# Side-chain choices in a minibinder against RsfS

The starting design is a helical minibinder of 94 residues that lies across strands, loops and a helical stretch of the ribosomal silencing factor RsfS. All structures and changes in binding described here are computationally predicted, not measured.

Target sequence: MTVEQMVKVIYDAIDDKLGKDISIIKVGEVSSLCDYFVIATAGSQRQVKAIADNVEDELTKLEIESRGKEGYETQEWILLDFGDIMVHVFNEENRAYYNLEKMWKDAPYVDVDTLA

Starting binder sequence: SEYENRLFVLLAAAKIAIKEKRIKKTEKIMNEIESLAEKIVEKEIEIEADRGDKLLENTKKVIDLIIEKGIPEKDLIKAKKLYKIVKAKKKPNN

Binder helix 1 supplies most of the interface. Its N-terminal end rests against target Y98, M103 and W104, while its later turns cross the strands bearing target E70, W77, L79 and M86. Helix 2 meets the target loop from S31 to L33, and helix 3 reaches target Y97. All mutations are in the binder. Each variant is made from and compared with the baseline, the best design so far.

## R6->V/A13->F/R51->F

The combination R6->V/A13->F/R51->F is strongly disfavored by the calculation. In helix 1, V6 loses the arginine's hydrogen bond to the target M103 backbone and its contact with W104. F13 reaches target L33, F37 and L79 as well as M86, and in helix 3, F51 settles against target Y97. However, binder V9, R22 and I29 lose contacts. The ring at position 13 may displace its neighbors, but its effect cannot be separated from the others.

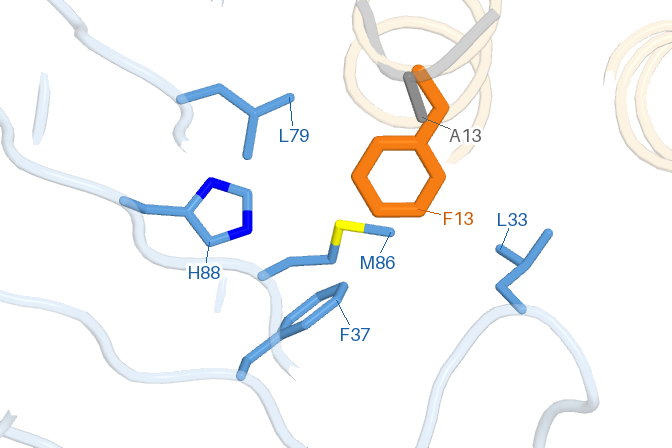
A13->F is shown with the old side chain in gray, the new one in orange, and target L33, F37, L79, M86 and H88 in blue. These views use one predicted model apiece and draw its polar contacts as dashes; the text goes by what most predictions agree on, which may be fewer bonds.

## S1->I/A13->W/K15->N

With S1->I/A13->W/K15->N, the modelled interaction gets weaker. The terminal residue still only grazes target M103, and N15 in helix 1 keeps the contact with target E70. W13 extends beyond target M86 to L33, C34 and F37 and hydrogen-bonds to D81. Meanwhile, binder V9 loses target F37, and binder L10 and I29 lose target L33. The tryptophan may simply take over surface that other residues already cover.

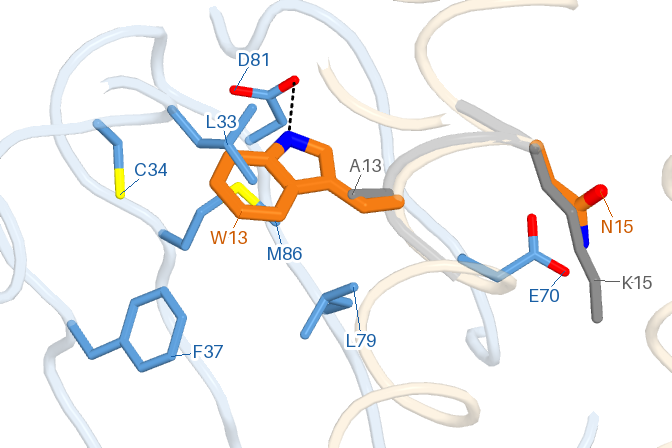
A13->W and K15->N are shown among target L33, C34, F37, E70, D81 and M86.

## E32->F

The E32->F variant is expected to be a weaker binder. On helix 2, the glutamate's hydrogen bond to target S31 gives way to ring contacts with target S32 and L33. A polar partner seems to suit this serine-bearing loop better than added hydrophobic surface does.

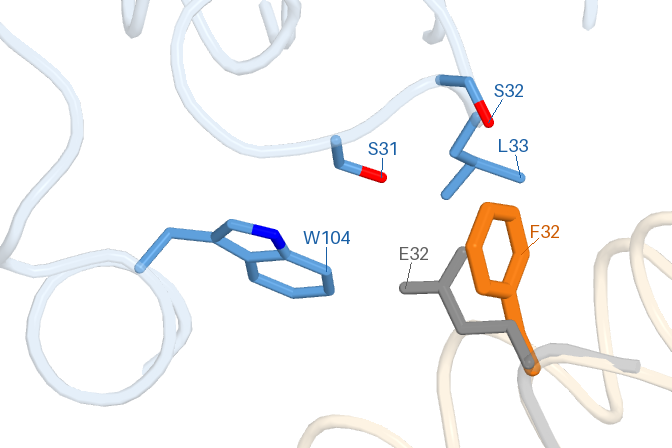
E32->F is shown beside target S31, S32, L33 and W104.

## N5->S/A12->P/E20->K

Predicted binding is about the same after N5->S/A12->P/E20->K, all in helix 1, so the baseline stays. S5 still touches target M103 but loses target Y98, including the backbone hydrogen bond. P12 contacts target E70 and L79 in place of W77, and position 20 remains at the fringe, near target R67. Proline usually strains a helix, so the even result could conceal offsetting effects.

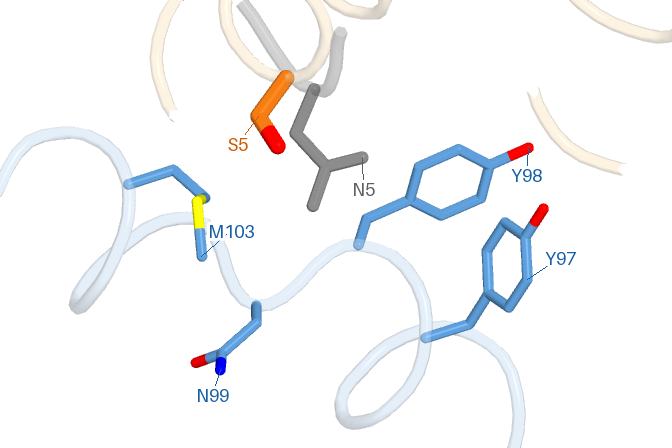
N5->S is shown with target Y97, Y98, N99 and M103.

## F8->W/K15->R/K25->R

The calculation disfavors F8->W/K15->R/K25->R. In helix 1, W8 meets the same target residues as the phenylalanine, W77 and Y98, while R15 adds a salt bridge to target E70. In helix 2, R25 keeps the hydrogen bond to the target L33 backbone and pairs with target D81, but it also approaches the positive target R67. Repulsion there, or the larger ring at position 8, may outweigh the new salt bridges.

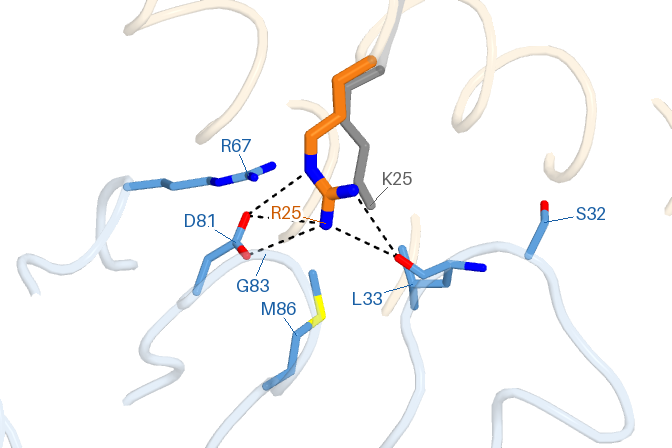
K25->R is shown near target S32, L33, R67 and D81.

## I16->T

The mutation I16->T weakens the modelled interaction. From helix 1, the isoleucine spans target G68, K69, E70, L79 and D81. Threonine touches only target R67 and D81, hydrogen-bonding to the latter, and contacts shift along the helix: binder F8, A13 and K15 lose target Y98, M86 and E70, respectively, while others form. This suggests that I16 helps seat the whole helix on the strands.

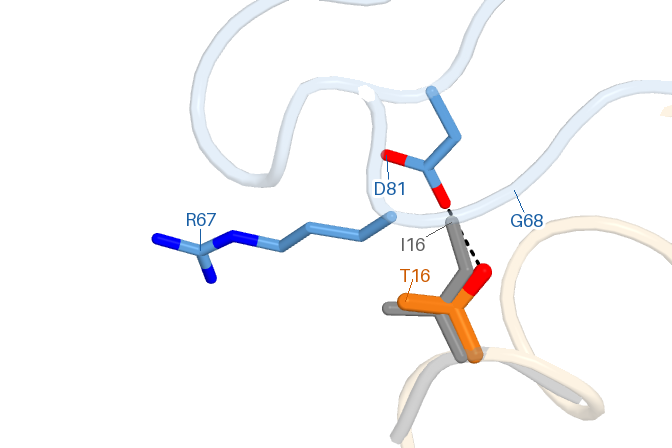
I16->T is shown with target R67, G68 and D81, the old binder being superimposed on the new pose.

## S1->I

On its own, S1->I leaves the modelled interaction essentially unchanged and is not kept. Either side chain at the binder's N-terminus merely brushes target M103, so a hydrophobic group has little to bury against. The loss with S1->I/A13->W/K15->N therefore probably arises at position 13, position 15 or both.

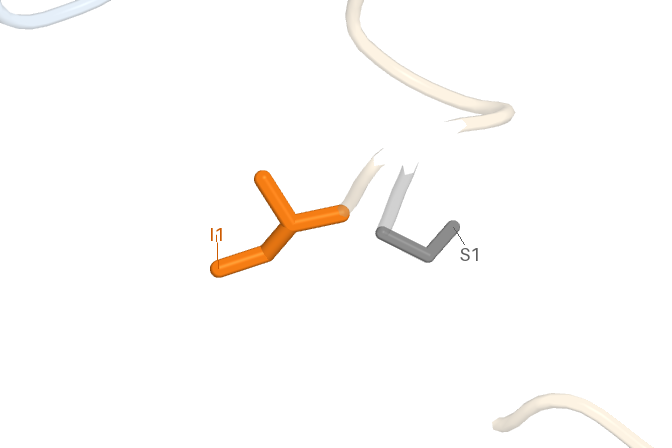
S1->I is shown with no target residue near enough to draw.

## A12->K

A12->K is favored by the calculation and joins the baseline. In the middle of helix 1, alanine touches only target W77. Lysine lies along target E70, W77 and L79 and donates a hydrogen bond to the W77 backbone. The likely advantage is its combination of a slender hydrocarbon stem, which fits among side chains, and an amino group that can reach a backbone carbonyl.

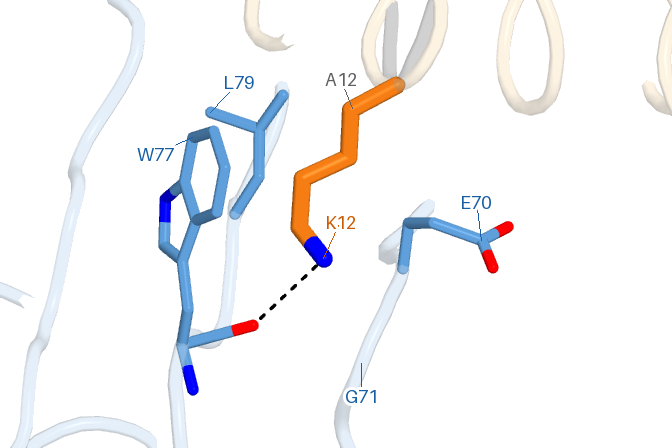
A12->K is shown with target E70, G71, W77 and L79.

## K54->R

The modelled interaction gets stronger with K54->R, which is carried forward alongside K12. In the preceding baseline, this helix 3 lysine only skims target Y97. Arginine rests against that residue and hydrogen-bonds to target Y98. Its flat guanidinium group, rich in hydrogen-bond donors, plausibly suits the neighboring tyrosines better than an amino group does.

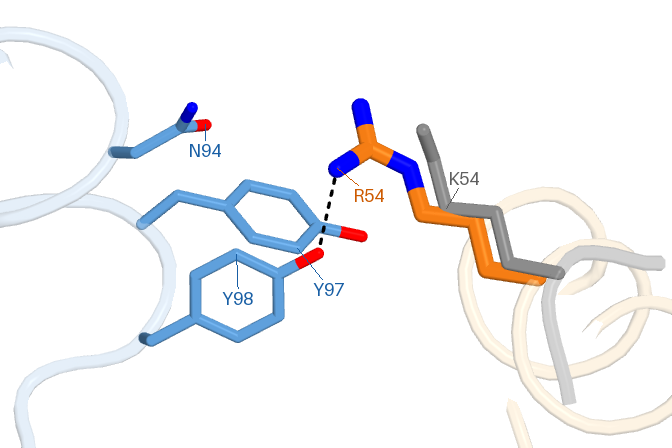
K54->R is shown beside target N94, Y97 and Y98.

## I16->K

A much weaker binder is expected from I16->K. The calculation cannot place this variant reliably on the target, so no new contacts can be described. Isoleucine covers target G68, K69, E70, L79 and D81, and although that patch includes acidic residues, it apparently calls for compact hydrophobic cover more than a positive charge.

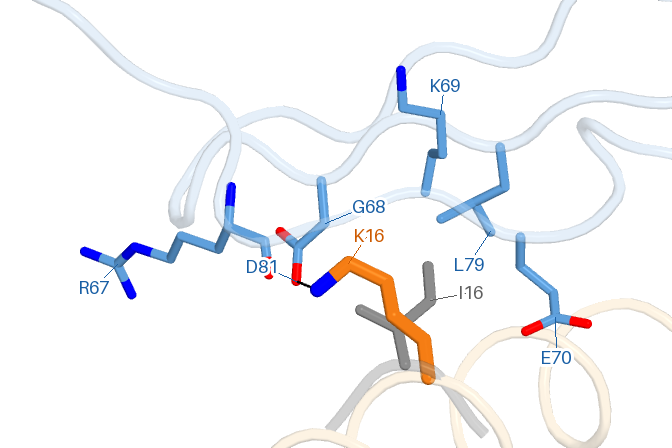
I16->K is shown with target R67, G68, K69, E70, L79 and D81.

## K12->R

K12->R is disfavored by the calculation. Arginine retains the contact and backbone hydrogen bond with target W77 and forms a salt bridge to target E70, but it loses the lysine's close fit against E70 and L79. The broader tip may sit less well here, so preserving the charge does not appear to be enough.

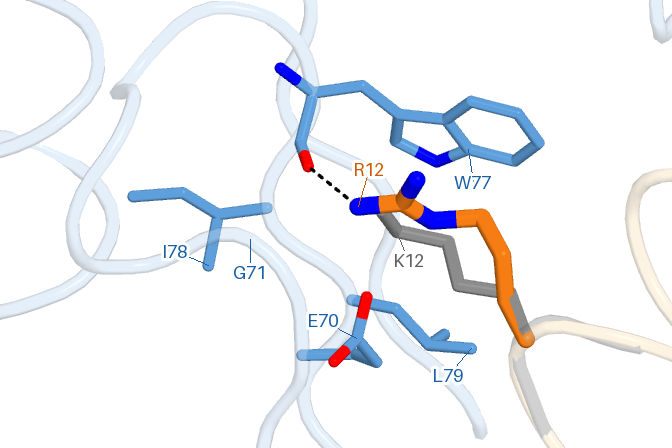
K12->R is shown among target E70, G71, W77, I78 and L79.

## D50->T

With D50->T, the modelled interaction gets weaker. In the baseline, this helix 3 aspartate hydrogen-bonds to target Y97, whereas threonine makes no persistent contact with the target. The hydrogen bond from binder R54 to target Y98 also disappears. D50 may therefore both engage the target and help orient the arginine one helical turn away.

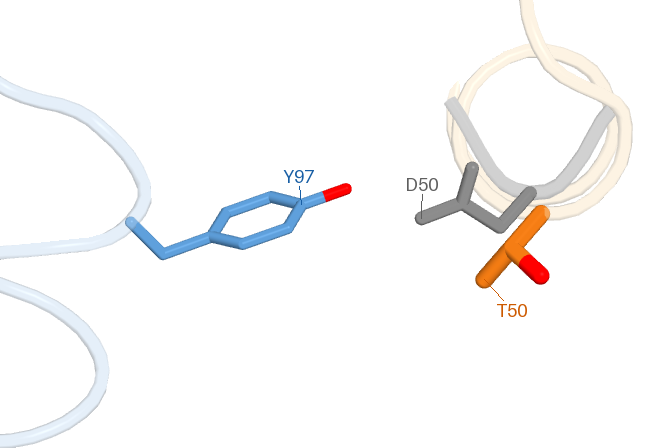
D50->T is shown next to target Y97.

## K12->W

The calculation strongly disfavors K12->W. Tryptophan touches target G71 in addition to E70, W77 and L79, but the hydrogen bond to the W77 backbone is gone. Wider contact from a rigid ring seems a poor exchange for that bond, and the bulk itself may be hard to accommodate.

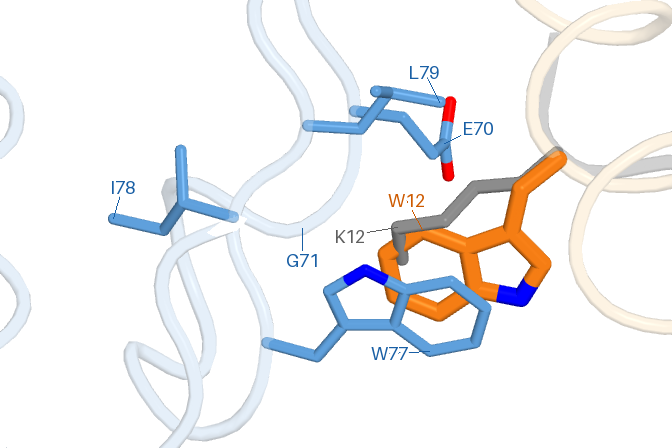
K12->W is shown against target E70, G71, W77, I78 and L79.

## R6->G/V9->A/K28->T

The R6->G/V9->A/K28->T variant is expected to be a stronger binder, and all three mutations enter the baseline. G6 gives up the hydrogen bond to the target M103 backbone and most contact with M103 and W104. A9 keeps target W77 and L100 and gains W104, while losing F37, H88 and M103. In helix 2, T28 makes closer contact with target S32.

Nearby, binder E2 gains target K102, and binder N5 moves from target M103 to N99, hydrogen-bonding to its backbone. Smaller side chains may let the start of helix 1 settle differently, although no single mutation can be given the credit.

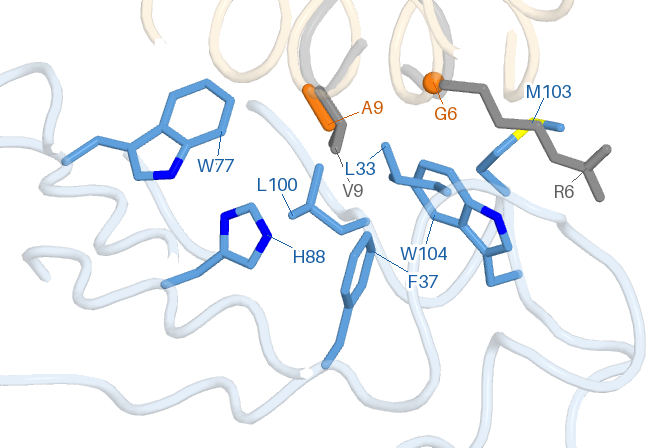
V9->A and R6->G are shown with target F37, W77, H88, L100, M103 and W104.

## K12->I

K12->I makes the modelled interaction much weaker. Isoleucine still touches target E70, W77 and L79, but its side chain cannot hydrogen-bond to the W77 backbone. As with tryptophan, the likely problem is hydrophobic bulk close to the helix without a flexible polar tip to reach the target strand.

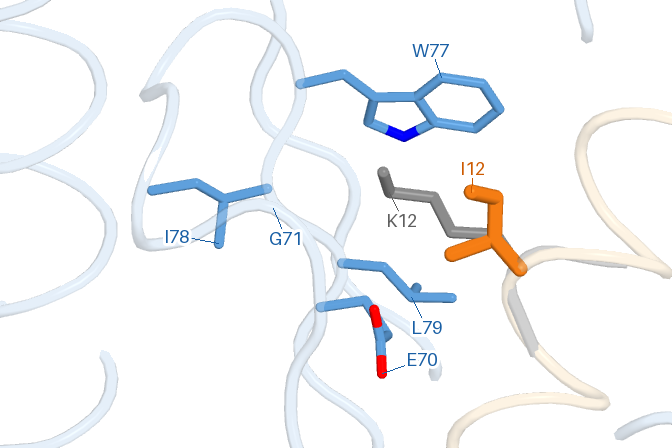
K12->I is shown beside target E70, G71, W77, I78 and L79.

## E2->K/A13->T/I16->L

Together, E2->K/A13->T/I16->L are disfavored by the calculation. At the start of helix 1, K2 stays against target K102 and M103 but loses the salt bridge to K105. T13 still meets target M86, while L16 keeps target G68, K69 and D81 and loses E70 and L79. Binder N5 also loses its hydrogen bond to target Y98, and binder A9 its contact with target W77. A poorer fit at position 16 is plausible, but any of the mutations could contribute.

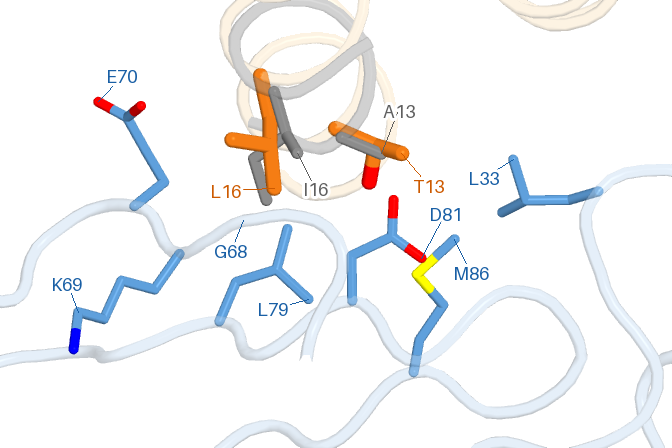
I16->L and A13->T are shown with target G68, K69, E70, L79, D81 and M86.

## E2->V

E2->V makes little difference to predicted binding, and the baseline keeps E2. Valine maintains contact with target K102 and M103, while the salt bridge to target K105 and the bond from binder N5 to the target Y98 backbone both vanish. These interactions thus seem dispensable. The preceding variant's loss more likely reflects position 13, position 16 or a positive K2 facing target lysines.

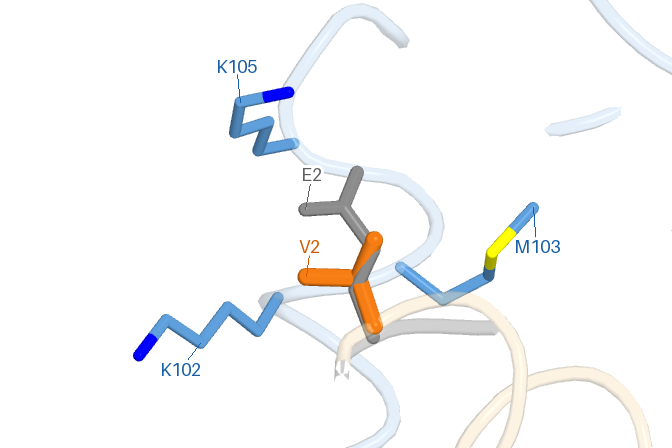
E2->V is shown near target K102, M103 and K105.

## The final design and what RsfS asks of a binder

The best design in the series carries R6->G/V9->A/A12->K/K28->T/K54->R. It is expected to be a much stronger binder than the starting design, and its interface is modelled with confidence.

Final binder sequence: SEYENGLFALLKAAKIAIKEKRIKKTETIMNEIESLAEKIVEKEIEIEADRGDRLLENTKKVIDLIIEKGIPEKDLIKAKKLYKIVKAKKKPNN

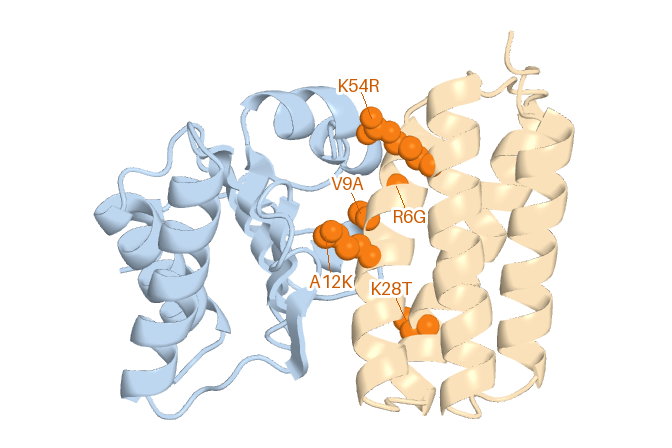
The final complex is shown with the target in pale blue, the binder in pale orange, and side chains that differ from the start as orange spheres.

The predictions favor an interface centered on binder K12 and I16, over the target strands. Position 12 does best with lysine, which both fits against target E70 and L79 and bonds to the W77 backbone. Arginine is poorer there, and tryptophan and isoleucine are far poorer. Position 16 favors hydrophobic isoleucine over threonine and especially over lysine.

On either side, the predictions favor hydrogen-bonding groups: binder D50 and R54 for target Y97 and Y98, and binder E32 for target S31. Small residues at binder positions 6 and 9, together with T28, are favored as a set, while positions 1 and 2 tolerate the hydrophobic replacements tried. An aromatic ring at binder position 32 is best avoided, as, less certainly, is bulk at position 13, which is changed only in combinations. Across this surface, added contacts or salt bridges often fail to improve predicted binding when they come at the expense of an existing close fit or hydrogen bond.